The target is a DUF1416 domain-containing protein from Actinomycetes.

Target sequence: MTDGCGAPQQTAVAADEDTNGQVVVAGKVTGGDGPLGGAYVRLLNADGEFAGEVQASPEGDFRFYAAPGSWTVRALHRTGNGEASVSAEGPGVHQVAIAVA

Starting binder: GKTDIYVTARIPKKAVKKPGEKKRPKLTLAQSPNKPIKVKIKEIVVENPNLATLTFEIIGKGKIVKTKAKIVPTYDPDYLSVRAWVEVDQ

Predicted structure:
């Protein structure tokens, strides 16, 4: 994995995790052989504008804290790209799965 | 109180060939992906191909923060990631 800027590794998020009133977009990146680690996961707003980016865990997990609204999540990996959209309008965990082809 | 936030931005790959040049990203409002904290990226200055100085404003606080940020490839054909893990007072 490329050394980061000191940020902690991403971790899995349970669907019923208490988010203290926050909107969370979270999920897992998969490839042809199951979970795909180390992808860069990009959050794009409804206008397609860059809103943030994390590196998924070795198990493919990621999370974003986001404003309520529609989001697109894009995974970038040397083996391919994937993308999924989610409507995350209220507090809690909004799960999204991204398959890299 | 104090918290750590993950501030991210992107720059065109060609930007690393022009160190010292000030960039003002077209999209000036972003969110930190690890906290519900809105930031406005004010300026990015490439210091070398692996390092930038990132200036951002914390929306709602009016505080301007300047920090060193790592330039990282992300498999995007056109852009590099600029990333900082920074302690801020909120």
């Amino acid at each position: 994995m490329t050394d980061g800027c000191g940020a902690p590794q991403q971790t899995a998020v349970a669907a019923d995790e208490d988010t203290n009133g926050q909107v969370v977009v979270a999920g897992k990146v998969t490839g042809g052989d199951g979970p795909l680690g180390g992808a860069y996961v990009r959050l794009l707003n409804a206008d397609g504008e860059f809103a943030g980016e994390v590196q998924a865990s070795p198990e493919g997990d990621f999370r974003f804290y986001a404003a309520p609204g529609s989001w697109t999540v894009r995974a970038l990996h040397r083996t391919g790209n994937g993308e999924a959209s989610v409507s995350a309008e209220g507090p809690g965990v909004h799960q999204v799965a991204i398959a890299v082809a | 109180g104090k918290t750590d936030i993950y501030v991210t931005a992107r720059i065109p790959k060609k930007a690393v060939k022009k160190p010292g040049e000030k960039k003002r990203p077209k999209l000036t409002l972003a969110q930190s992906p690890n906290k519900p904290i809105k930031v406005k990226i004010k300026e990015i200055v490439v210091e070398n191909p692996n390092l930038a100085t990132l200036t951002f404003e914390i929306i709602g606080k009016g505080k301007i923060v300047k920090t060193k940020a790592k330039i990282v490839p992300t498999y995007d054909p056109d852009y590099l990631s600029v990333r900082a893990w920074v302690e801020v007072d909120q």

Every structure, gain and loss described here is a computational estimate rather than a measurement.

## Mutant 1: L27 and K70

With L27→A and K70→Y, the binder underperforms the starting design by a wide margin in silico. Binder L27 originally rests against target E49, and K70 against target G4. The mutant has no reliable pose, so new contacts cannot be assigned, and the starting design remains the reference.

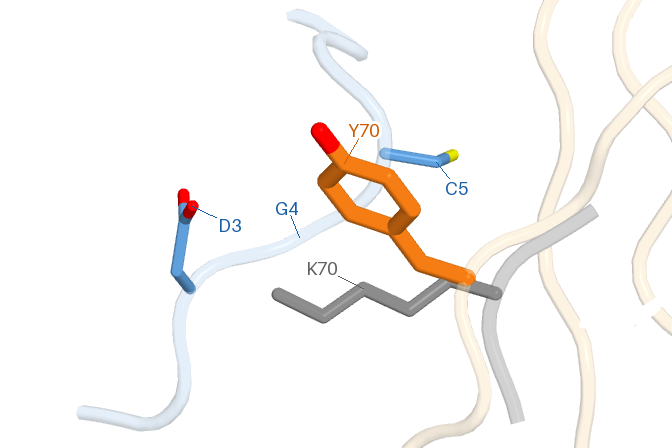
K70→Y laid onto the earlier pose near target D3, G4 and C5, with the old side chain gray, the new one orange and target residues blue. Throughout, dashed lines are the polar contacts of just the one model drawn; the text follows the consensus of the predictions, so the two can differ.

## Mutant 2: L27 and R83

The replacements L27→P and R83→H are predicted to stabilize the complex. Proline gives up the contact with target E49. On strand 6, histidine keeps arginine's packing against target Y40 and adds packing and a hydrogen bond with target E53, which may suit its compact, polar ring. The binder shifts: its L29 pairs backbones with target A51, while its P33 leaves target V54 and F64. Both replacements enter the reference.

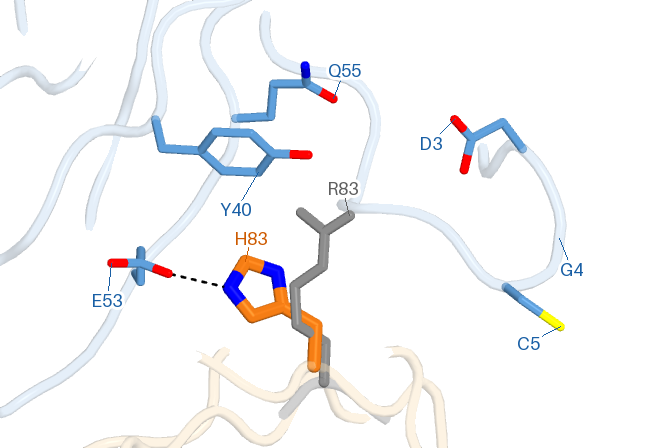
R83→H beside target Y40, E53 and Q55.

## Mutant 3: S32 and V72

Combining S32→V with V72→L is predicted to destabilize the complex severely. The binder's loop residue S32 only grazes target Y65, whereas V72, on strand 5, lies against target Y40. No dependable pose emerges, and the old contacts do not explain so large a loss.

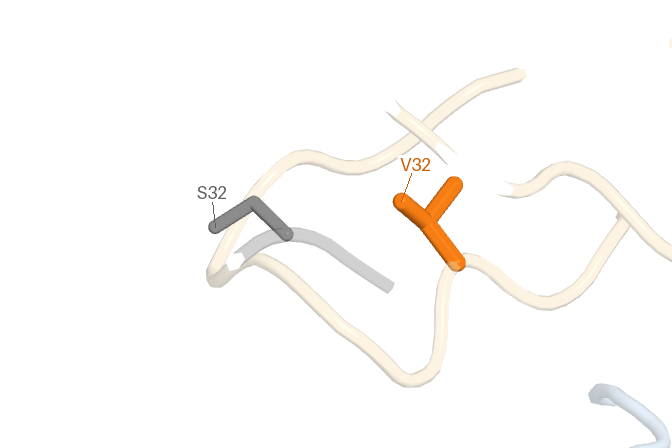
S32→V laid onto the earlier pose, with no target residue near enough to draw.

## Mutant 4: Q31 and S81

A mutant carrying Q31→H and S81→N underperforms badly in silico. In the reference, binder Q31 packs against target F64 and Y65 and hydrogen-bonds to the Y65 backbone, while S81 hydrogen-bonds to target R42 and E53. Both new residues are polar but may misplace these bonds, although the pose is too uncertain to tell.

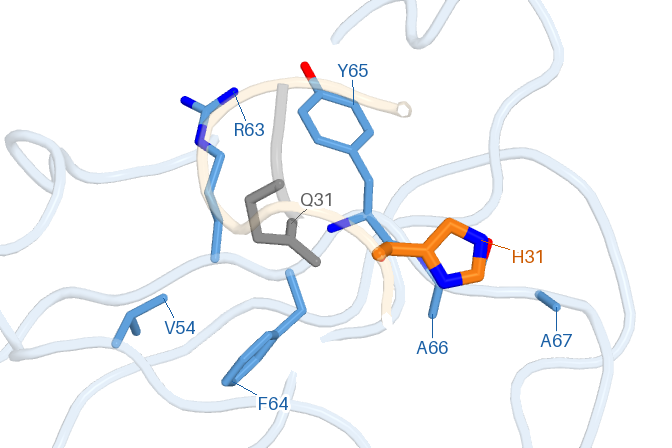
Q31→H laid onto the earlier pose among target V54 and R63 to A67.

## Mutant 5: S32 and V72

S32→T with V72→A also falls far short of the reference in silico. The binder again lacks a credible pose, leaving the fate of its contacts with target Y65 and Y40 unknown. Threonine and valine both branch near the backbone, which position 32 may tolerate poorly, but neither is tested alone.

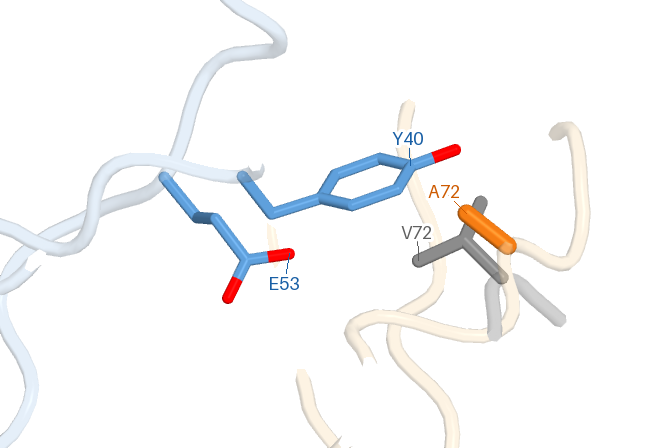
V72→A near target Y40 and E53.

## Mutant 6: K35 and S81

K35→M and S81→I bring a large predicted destabilization. The binder's loop loses the contact that K35 makes with target Q22. Isoleucine packs against target F50 and E53, but cannot reproduce serine's hydrogen bonds to R42 and E53. Placing a hydrocarbon beside these charged groups is a plausible cost.

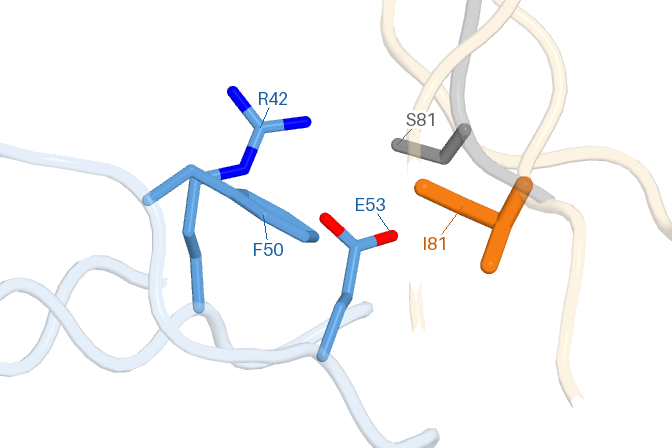
S81→I beside target R42, F50 and E53.

## Mutant 7: R10 and P73

With R10→Q and P73→D, the mutant outperforms the reference in silico. Binder R10, on strand 1, packs against target F50 but brings a positive charge close to target R42. Glutamine keeps the packing and probably relieves the repulsion. Position 73 only brushes target Y40 before and after, though its contribution cannot be separated. Both replacements are carried forward.

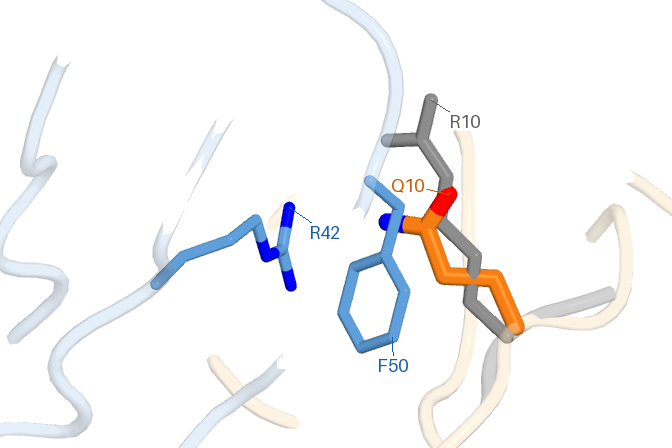
R10→Q near target R42 and F50.

## Mutant 8: T74 and S81

T74→Y together with S81→R is predicted to destabilize the complex strongly. The new tyrosine preserves threonine's packing on target Y40 and hydrogen bond to R42, and also reaches E53. Arginine forms a salt bridge with E53 but drops serine's bond to R42. Binder V72 and H83 both lose Y40, suggesting that the larger side chains crowd out their neighbors.

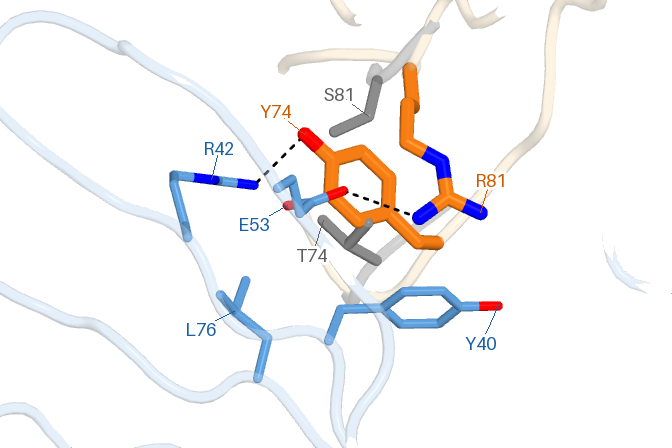
T74→Y and S81→R among target Y40, R42, E53 and L76.

## Mutant 9: N34 and S81

The pair N34→F and S81→Y underperforms heavily in silico. Binder N34 scarcely meets target Q22 and Y65, whereas phenylalanine, in a shifted pose, packs against target P8, Q10 and V54. Tyrosine reaches target Y40 and the E53 backbone but loses the bond to R42. Binder L29 no longer pairs with target A51, so the new packing may come at the expense of strand alignment.

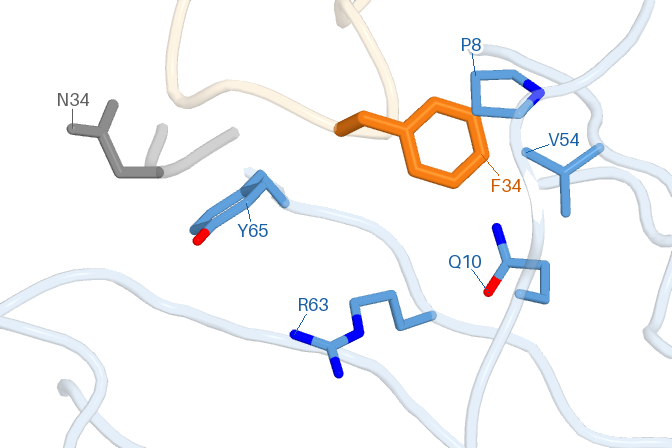
N34→F near target P8, Q10, V54, R63 and Y65, with the old binder laid onto the new pose.

## Mutant 10: P36 and V72

Destabilization is predicted for P36→T with V72→A. On strand 3, threonine retains proline's packing against target Y65 and A66 and gains hydrogen bonds involving Q22 and A66, while alanine still touches target Y40. These contacts do not explain the loss. V72→A is compatible with a defined pose here, which casts suspicion on S32→T in mutant 5.

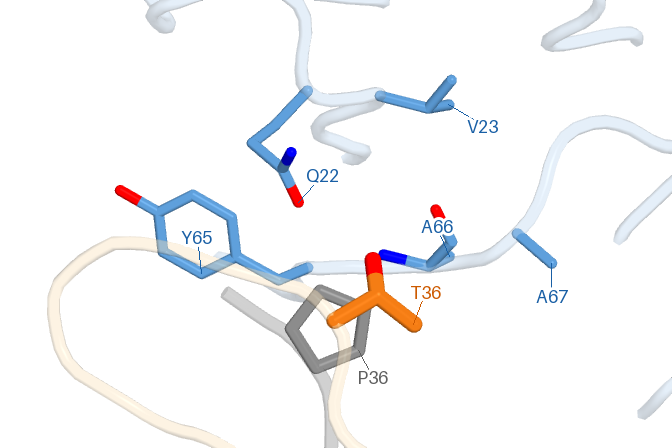
P36→T beside target Q22, V23 and Y65 to A67.

## Mutant 11: Q10 and L29

In silico, Q10→H with L29→M underperforms the reference. Histidine keeps target F50 and adds packing and a hydrogen bond with R42. Methionine, on strand 2, maintains leucine's backbone pairing with target A51 and packing on A66 and W71, and extends to A67. The contacts offer no clear cause, although ordering a flexible methionine may carry a cost.

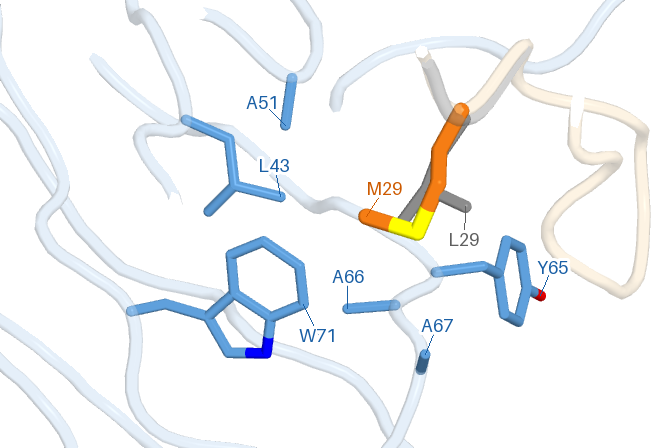
L29→M among target L43, A51, Y65 to A67 and W71.

## Mutant 12: T8 and N34

T8→F and N34→L are predicted to be strongly destabilizing. Binder T8, on strand 1, packs against target F50 and E53 and hydrogen-bonds to the E53 backbone. Phenylalanine contacts F50 and G52 but has no hydroxyl for that bond. Although L34 gains a backbone hydrogen bond to target Q22, binder K26 loses its salt bridge with target E49.

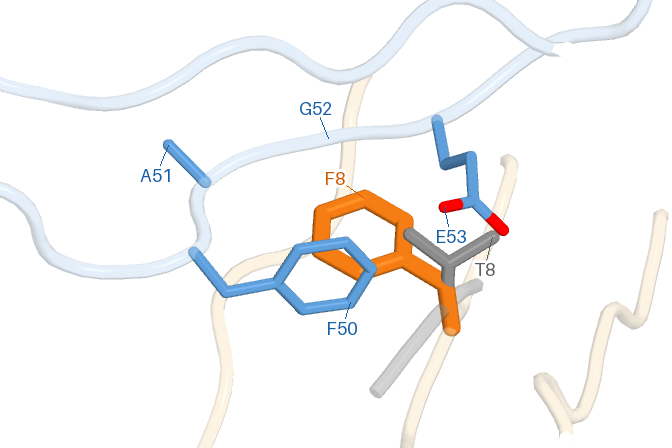
T8→F against target F50, A51, G52 and E53.

## Mutant 13: T8 and K35

The mutant with T8→Y and K35→R greatly underperforms in silico. Arginine touches target Q22 as lysine does. Tyrosine keeps the hydrogen bond to the target E53 backbone and spreads over F50, G52, E53 and V54, while binder L29 loses target A66. Since both aromatic replacements at position 8 accompany large losses, bulk may matter more than the hydrogen bond.

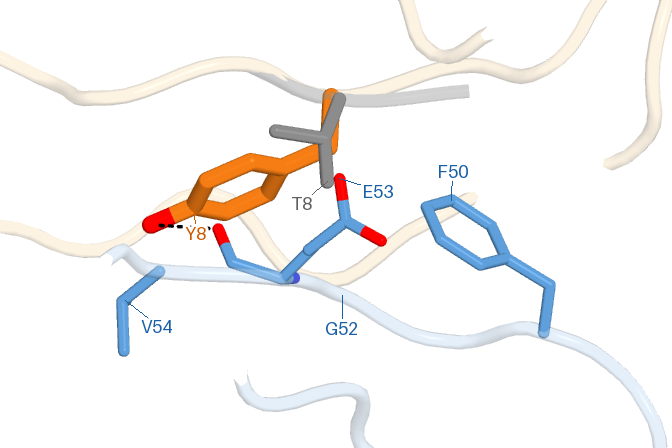
T8→Y against target F50, G52, E53 and V54.

## Mutant 14: A9 and D76

A9→V paired with D76→Y produces a steep predicted loss of stability. Binder A9 has only marginal contact with target F50, but the loop residue D76 forms a salt bridge with target R42. Neutral tyrosine cannot supply that charge, a likely contributor, though no trustworthy pose is available to confirm it.

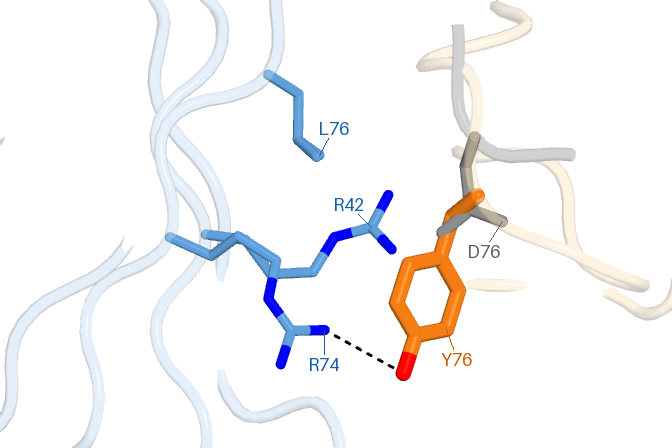
D76→Y near target R42, R74 and L76.

## Mutant 15: P33 and T74

With P33→S and T74→M, the complex is predicted to be much less stable. Serine forfeits proline's backbone hydrogen bond to target Y65, perhaps because the loop loosens. Methionine packs on target Y40 and E53 but loses threonine's hydrogen bond to R42. The pose shifts, and binder T28 leaves target A51.

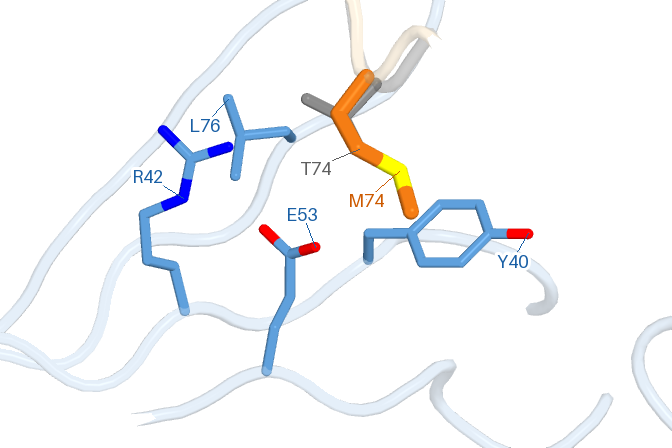
T74→M among target Y40, R42, E53 and L76.

## Mutant 16: K35 and P36

K35→R combined with P36→F outperforms the reference in silico. Arginine only skims target Q22 and Y65, relinquishing lysine's packing on Q22. Phenylalanine keeps proline's contacts with target Y65 and A66 and adds A67. Its broad ring plausibly covers this largely nonpolar patch better, though neither replacement is tested alone. Both are retained.

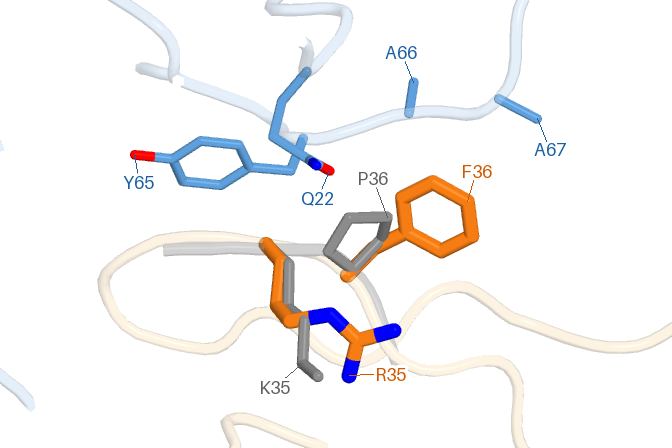
P36→F and K35→R beside target Q22, Y65, A66 and A67.

## What the predictions favor

Mutant 16 is the best design overall. It carries L27→P, R83→H, R10→Q, P73→D, K35→R and P36→F, and far outperforms the starting binder in silico, with a confidently modelled interface.

Final binder: GKTDIYVTAQIPKKAVKKPGEKKRPKPTLAQSPNRFIKVKIKEIVVENPNLATLTFEIIGKGKIVKTKAKIVDTYDPDYLSVHAWVEVDQ

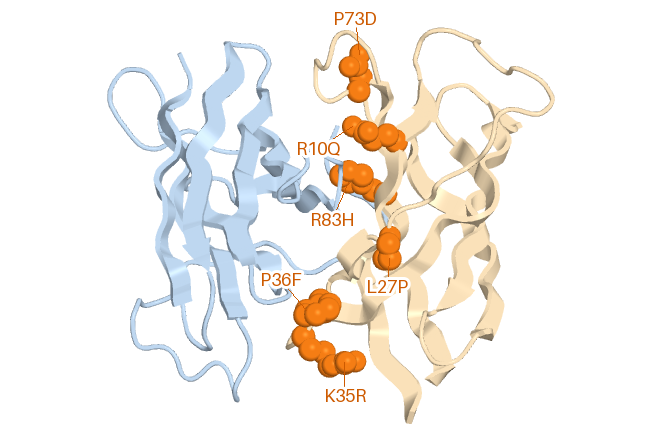
The final complex, with the target pale blue, the binder pale orange and side chains that differ from the start as orange spheres.

Because replacements come in pairs, individual preferences remain inferences. Around target R42 and E53, the predictions favor compact hydrogen-bonding residues at binder positions T8, T74, S81 and H83, an acidic D76, and neutral glutamine at position 10. Along the target's strand edge, they favor binder L29 pairing with A51, and binder K26 forming a salt bridge with nearby E49.

Larger nonpolar surfaces appear to belong elsewhere: binder F36 over target Y65 to A67, and binder Y6 and W85, neither varied here, against the target's N-terminal loop. Binder V72 packs on target Y40, while Q31 and P33 hydrogen-bond to target Y65.

The predictions argue against aromatic bulk at binder position 8, longer side chains at 74, branching at 32, positive charge beside target R42, and any tested substitute for S81. Extra contacts alone do not ensure a predicted gain, especially when they displace existing ones.